# Side-chain choices in a minibinder against a Hyphomicrobiales protein kinase

Target, a protein kinase from Hyphomicrobiales (possibly a single domain of it): MSLQKLARELDETARQTALMVEGVTEALEILAESPASQDASVRNAVQLIITALQGQDRIEQRCHNMALAVRQFALLPPTAPDSVYDEIWSSLTLDELRVPSLSGIAARHSHGEAELF

Starting minibinder, 79 residues: SLDFNTMMNAERVVKSSLFFHRNPEISEEVKEIKRKAALEQLEELKAYFEREAKSDDPRVSDMAKALLKMVQLMIKVLN

Folding the sequences together gives this model.
Amino acid sequence: MSLQKLARELDETARQTALMVEGVTEALEILAESPASQDASVRNAVQLIITALQGQDRIEQRCHNMALAVRQFALLPPTAPDSVYDEIWSSLTLDELRVPSLSGIAARHSHGEAELF
Amino acid sequence: SLDFNTMMNAERVVKSSLFFHRNPEISEEVKEIKRKAALEQLEELKAYFEREAKSDDPRVSDMAKALLKMVQLMIKVLN
Repeated sequence: MSLQKLARELDETARQTALMVEGVTEALEILAESPASQDASVRNAVQLIITALQGQDRIEQRCHNMALAVRQFALLPPTAPDSVYDEIWSSLTLDELRVPSLSGIAARHSHGEAELF
Repeated sequence: SLDFNTMMNAERVVKSSLFFHRNPEISEEVKEIKRKAALEQLEELKAYFEREAKSDDPRVSDMAKALLKMVQLMIKVLN
């Protein structure tokens, strides 16, 4: 119950890591196949790697913040209410973990309201 | 299981190797020292991901295989 958010955010972190590895791998394939004399291909591959690695710092921050949360959860009695878990999440520094609407996996938004006319 | 710090280290080694190796303002002596150090780290990472690729957990084995491919390609680029 209260650990379901941790599980979802760990899954999202794994997804972000896989996307980063795919981007870096694609760029390395270009470099491994390209002669050193093809400056445009090399510059494109370097740019793809720079773009892919921009996510590395966010992934590291996600994991650091979740580890802090887990250490606090480990100190809680088994009967701790969900509000205590929510308070721990709210104490983190990374906005996408702290604010539910900013979660990378929070894709819900429609409530079936019609809005056209 | 697959250690997060080891995964991030693999990507840091790849990143630093690409920018350092292709920087024309760095002496060839310094580039060679860095290349050898990177290859040594990449061979250790390769062995680690080869072991993790045999995991019974498909989330671990799939990620380890992806990281193994990345490391192998970087070794090829540096050689």

The site was a helical, largely hydrophobic surface of the target, including Val21, Val24, Leu28, Leu31, Val42, Val46, Ile49 and Leu53, with polar groups supplied by residues such as Glu29, Gln56 and Glu60. The binder met it with helices 1 and 3.

All structures here were computed, and every gain, loss or unchanged result is likewise an estimate rather than a measurement. Each variant was made from the running best and compared with it, and a mutation was carried forward only where stated.

## M63N

Met63, on binder helix 3, lay against the target's Thr17 and Ala18. With asparagine in its place, the variant was predicted to bind more weakly. It could not be placed reliably on the target, so its contacts were unknown. A short, polar amide probably could not cover the patch that methionine had reached.

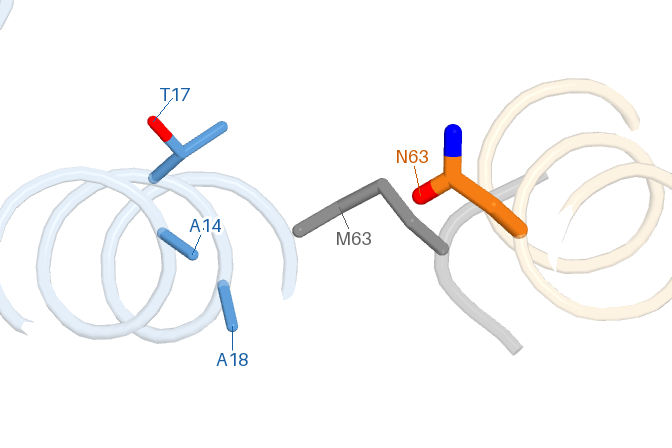
M63N near the target's Ala14, Thr17 and Ala18, with the old side chain in gray, the new one in orange and target residues in blue. In every panel, a dashed line is a polar contact in that particular model; the text follows the consensus of the predictions, so the two can differ.

## R12I

Isoleucine replaced Arg12 of binder helix 1, which formed a salt bridge with the target's Glu60. The variant underperformed in silico, and its binding geometry was uncertain. Isoleucine cannot pair with a carboxylate, making loss of the bridge a plausible cause.

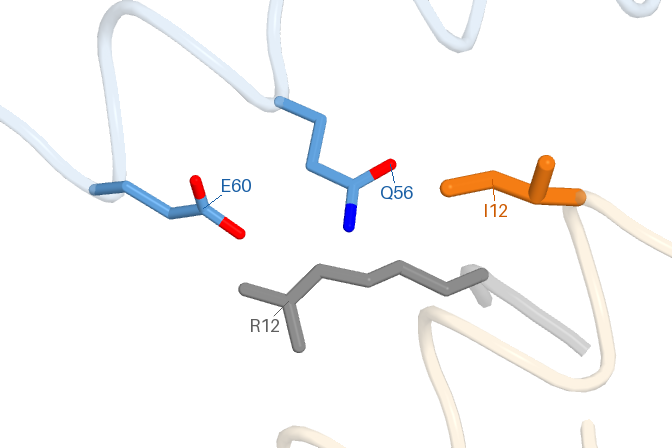
R12I, with the variant overlaid on the earlier design's pose, beside the target's Gln56 and Glu60.

## R22Y

Farther along helix 1, Arg22 touched the target's Val42 and was changed to tyrosine. This variant was predicted to bind far more tightly and became the running best. Tyr22 kept that contact and also reached the target's Leu31. An aromatic ring probably suited these aliphatic neighbors better than a flexible, charged side chain did.

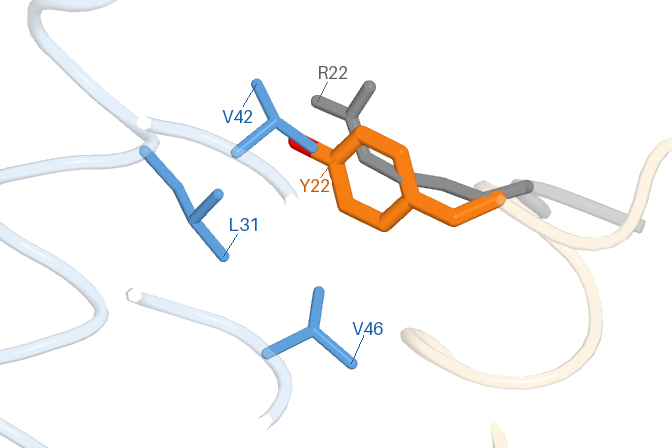
R22Y with the target's Leu31, Val42 and Val46.

## M70Y

Tyrosine was also tried at the binder's Met70, which rested on the target's Val21 and Val24. Predicted binding was far weaker, and no trustworthy arrangement of the complex emerged. Methionine can bend to fit between helices, whereas the rigid ring may have been too bulky for the space.

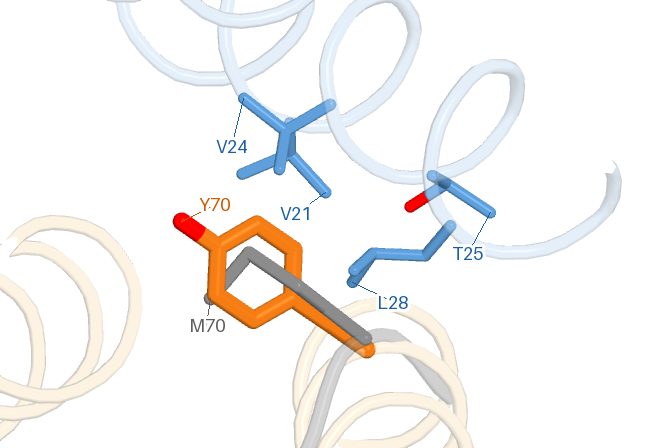
M70Y among the target's Val21, Val24, Thr25 and Leu28.

## R12K

The binder's Arg12, still paired with the target's Glu60, was mutated to lysine. The variant performed about as well as the running best in silico. Lys12 formed the same salt bridge. Together with the isoleucine result, this suggested that positive charge mattered more here than the particular group carrying it.

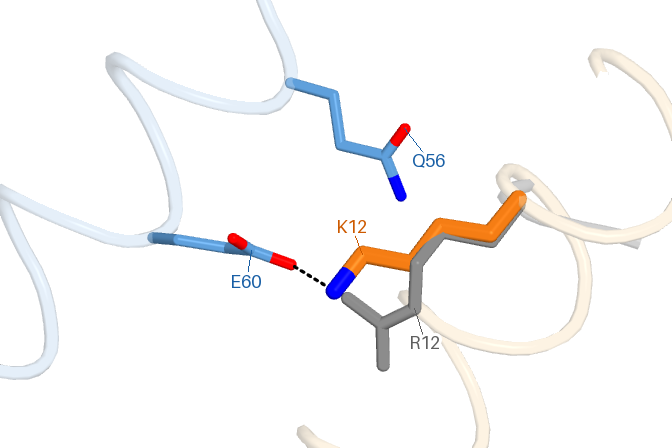
R12K beside the target's Gln56 and Glu60.

## I26E

Ile26, in a binder loop with no persistent target contact, became glutamate. Predicted binding was essentially unchanged. Glu26 did not engage the target either, which probably explained why so large a chemical change mattered so little.

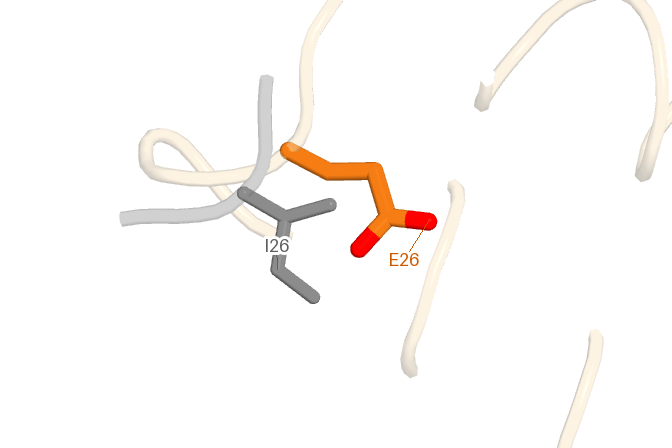
I26E, with no target residue near enough to be drawn.

## Y22F

Phenylalanine removed the hydroxyl from the binder's Tyr22, which contacted the target's Leu31 and Val42. The variant underperformed the running best in silico. Phe22 retained both neighbors and added the target's Val46, so the contacts did not explain the decline. The hydroxyl may have helped by giving the ring a polar end to present to water.

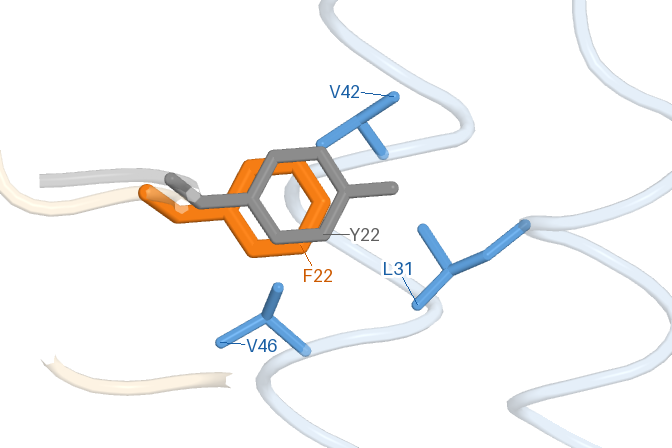
Y22F with the target's Leu31, Val42 and Val46.

## L18I

Leu18 of binder helix 1, then lying against the target's Leu28 and Ile49, was exchanged for its isomer isoleucine. Tighter binding was predicted, and L18I joined R22Y in the running best. Ile18 kept only the Ile49 contact, while the binder's Tyr22 gained one with the target's Ser37. Branching closer to the backbone may have let the helix settle more favorably.

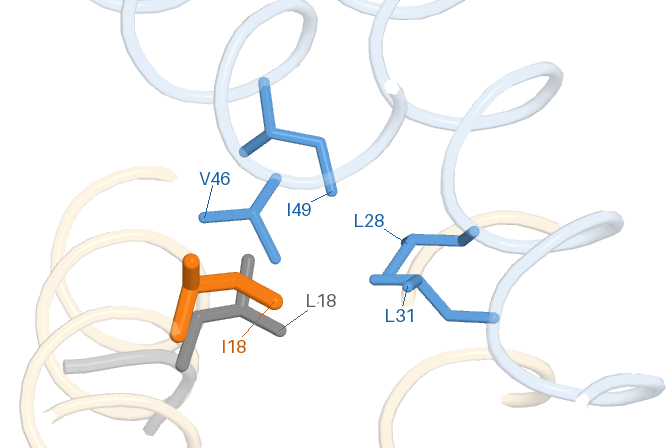
L18I among the target's Leu28, Leu31, Val46 and Ile49.

## K69R

Arginine replaced the binder's Lys69, which touched the target's Thr25 and formed a salt bridge with its Glu29. The computed outcome was neutral. Arg69 held the bridge without the Thr25 contact, and elsewhere the binder's Arg59 lost its bridge to the target's Asp11. Neither loss appeared costly.

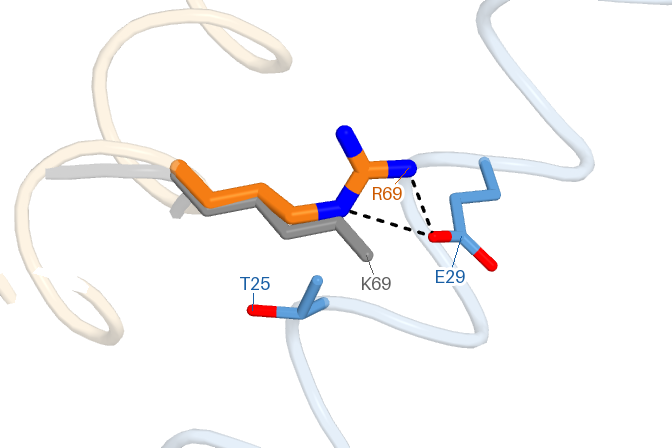
K69R beside the target's Thr25 and Glu29.

## E11L

The binder's Glu11 sat against the target's Met20 and Leu53 and was mutated to leucine. This variant outperformed the running best in silico, so E11L was carried forward with L18I/R22Y. Leu11 kept both contacts and added the target's Gln56. Leucine probably matched the nonpolar surroundings while avoiding the cost of stripping water from a carboxylate.

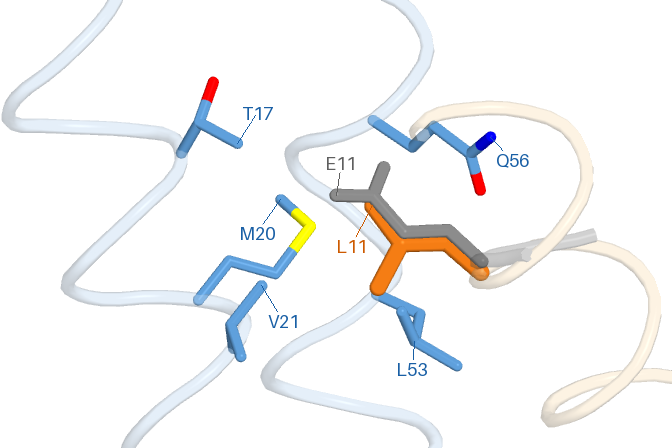
E11L with the target's Thr17, Met20, Val21, Leu53 and Gln56.

## I18K

Lysine was substituted for the binder's Ile18, which now contacted the target's Val46 and Ile49. The variant was predicted to bind more weakly. Lys18 reached the same residues, so the likely penalty lay in bringing a charge onto a hydrophobic patch without an acidic partner.

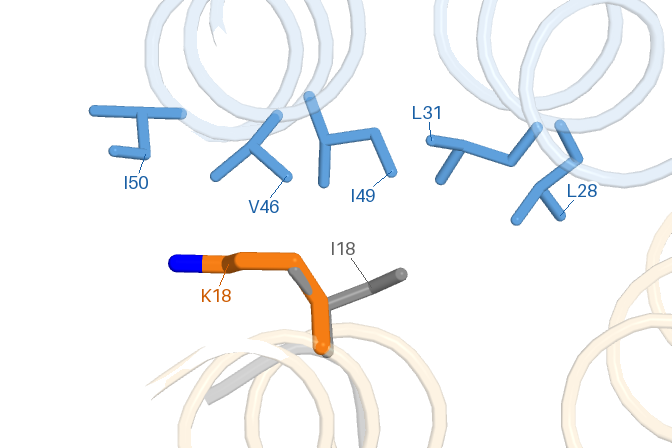
I18K among the target's Leu28, Leu31, Val46, Ile49 and Ile50.

## F19L

The binder's Phe19 had touched the target's Val46 at the start but had no lasting contact in the running best. Changing it to leucine left predicted binding about the same. Leu19 met the target's Ile50, a contact that was perhaps too peripheral to matter.

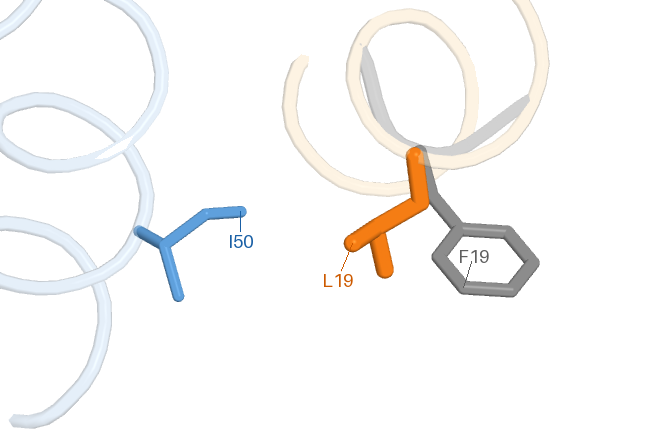
F19L beside the target's Ile50.

## A66R

Ala66 on binder helix 3 only grazed the target's Val21 and Thr25. An arginine there made no appreciable difference in silico. Arg66 leaned on the target's Ala18, and the binder's Lys76 gained a salt bridge with the target's Glu33. The costs of ordering and desolvating long, charged side chains may have offset these additions.

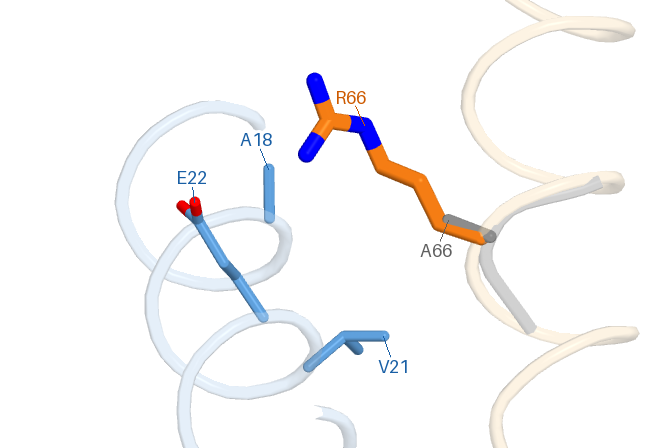
A66R with the target's Ala18, Val21 and Glu22.

## K69R on the E11L/L18I/R22Y background

The binder's Lys69, still engaging the target's Thr25 and Glu29, was again changed to arginine, now with Leu11 present. The variant came out level with the running best in silico. As before, the Glu29 bridge survived and the Thr25 contact did not, suggesting that either basic residue could serve.

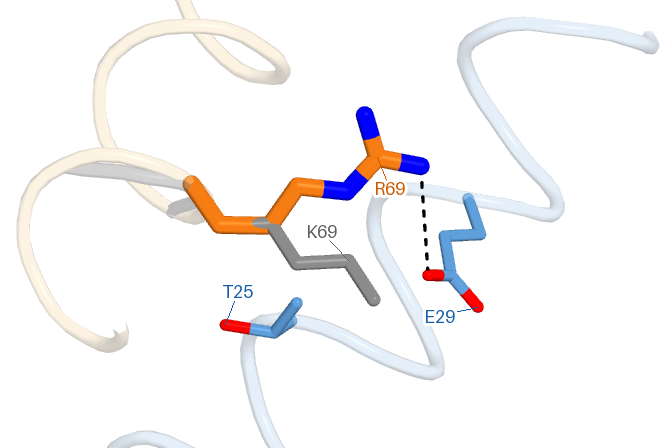
K69R on this background, beside the target's Thr25 and Glu29.

## K15R

Lys15 of binder helix 1, which lay along the target's Leu53, became arginine. Predicted affinity held steady. Arg15 preserved the contact, and the bridge between binder Lys76 and target Glu33 appeared here too. Both side chains offer a hydrocarbon stem with a positive tip, which probably made them interchangeable.

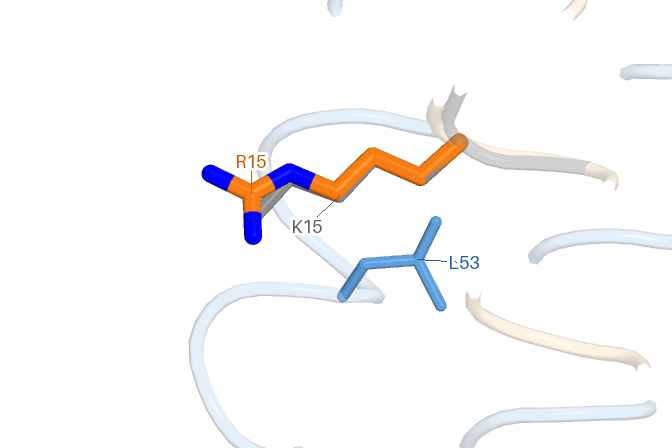
K15R beside the target's Leu53.

## K15L

Leucine was next placed at the binder's Lys15, opposite the target's Leu53. The variant underperformed by a wide margin in silico. Leu15 touched the target's Ile49 and Leu53, while binder Leu11 and Ile18 picked up target Val21 and Leu28, respectively. However, the binder's Met8 lost its backbone hydrogen bond to the target's Gln56 and its contacts with Ile59 and Glu60. The new hydrophobic packing may have shifted helix 1 at the expense of that anchor.

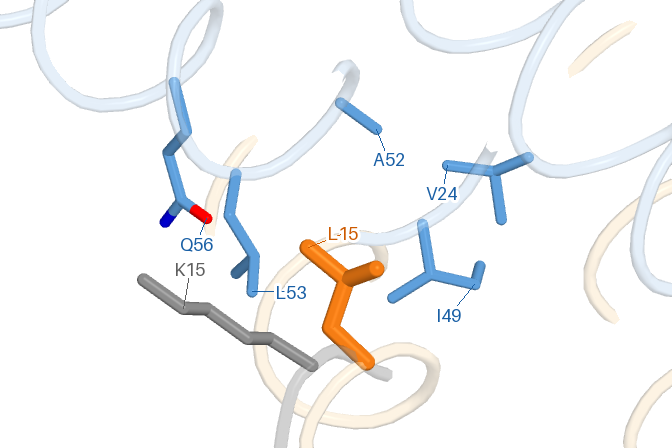
K15L among the target's Val24, Ile49, Ala52, Leu53 and Gln56.

## R59K

The binder's Arg59, by now without a stable target partner, was mutated to lysine. No real change in binding was predicted. Lys59 merely brushed the target's Asp11, consistent with a position that contributed little.

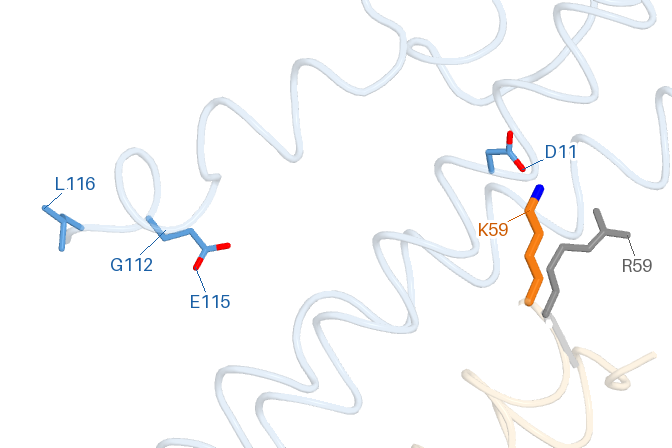
R59K with the target's Asp11, Gly112, Glu115 and Leu116.

## V14L

Val14 of binder helix 1, in marginal contact with the target's Val24, Leu28 and Ile49, was enlarged to leucine. The variant roughly matched the running best in silico. Leu14 sat more firmly on the target's Val24, but binder Leu11 lost target Met20, so the changes may have cancelled.

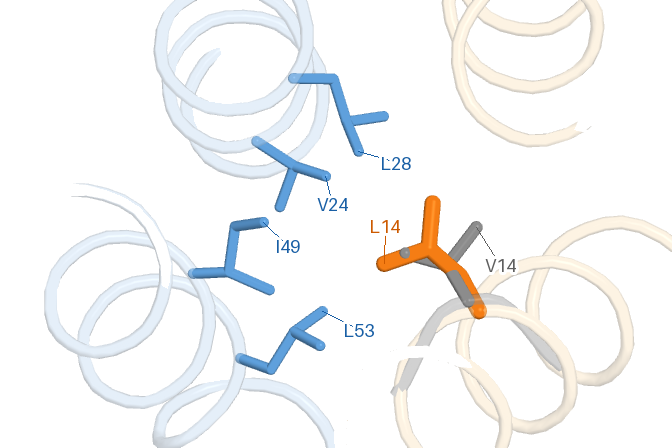
V14L among the target's Val24, Leu28, Ile49 and Leu53.

## I18V

Valine shortened the binder's Ile18, which rested against the target's Val46 and Ile49. The variant was predicted to bind about as tightly as the running best. Val18 kept both contacts, suggesting that a smaller β-branched side chain was sufficient.

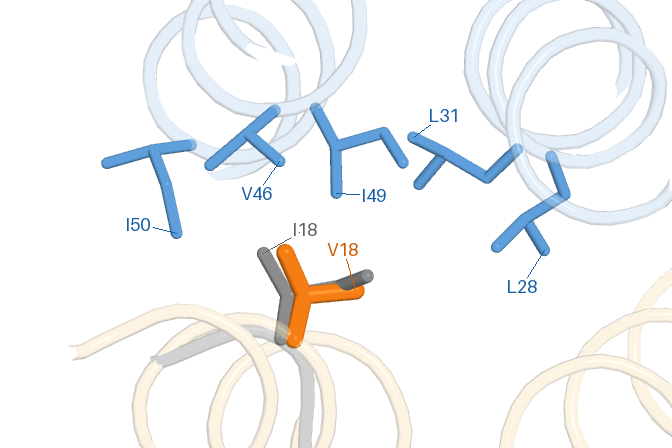
I18V among the target's Leu28, Leu31, Val46, Ile49 and Ile50.

## E11L/L18I/R22Y

The best design overall carried E11L/L18I/R22Y, all on helix 1. It was predicted to bind far more tightly than the starting design, and its interface was modelled with confidence.

Final sequence: SLDFNTMMNALRVVKSSIFFHYNPEISEEVKEIKRKAALEQLEELKAYFEREAKSDDPRVSDMAKALLKMVQLMIKVLN

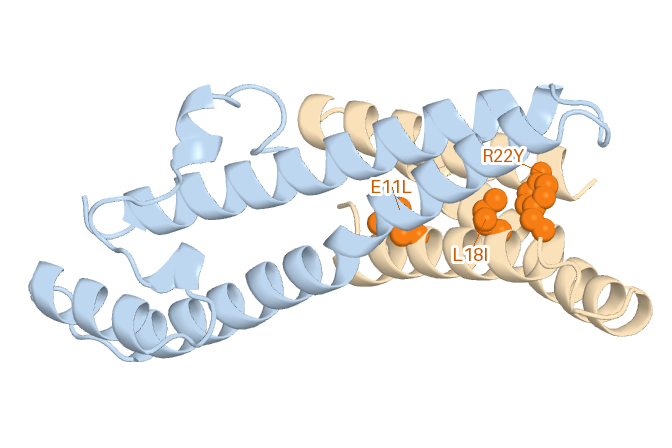
The final complex, with the target in pale blue, the binder in pale orange and the E11L/L18I/R22Y side chains as orange spheres.

On binder helix 1, the predictions favored uncharged side chains over the target's hydrophobic surface: leucine at position 11 against Met20 and Leu53, isoleucine or valine at 18 against Val46 and Ile49, and tyrosine at 22 against Leu31, Val42 and Val46. They favored lysine or arginine at 12, opposite the target's Glu60, and also at 15, even though no salt bridge appeared there. The binder's Phe4 and Met8 covered the target from Gln56 to Cys63 but were never varied.

On helix 3, methionine was preferred to the alternatives tried at 63 and 70, and either basic residue at 69 paired with the target's Glu29. The binder's Leu67, Leu73, Met74, Lys76 and Val77 completed this face and remained untested. Binder positions 14, 19, 26, 59 and 66 tolerated their substitutions without benefit.

The predictions argued against a short polar residue at binder position 63, a bulky ring at 70, the charged residues seen at 11, 18 and 22, and removal of the Tyr22 hydroxyl. They also disfavored trading the basic residues at 12 and 15 for aliphatic ones, even where doing so created new hydrophobic contacts.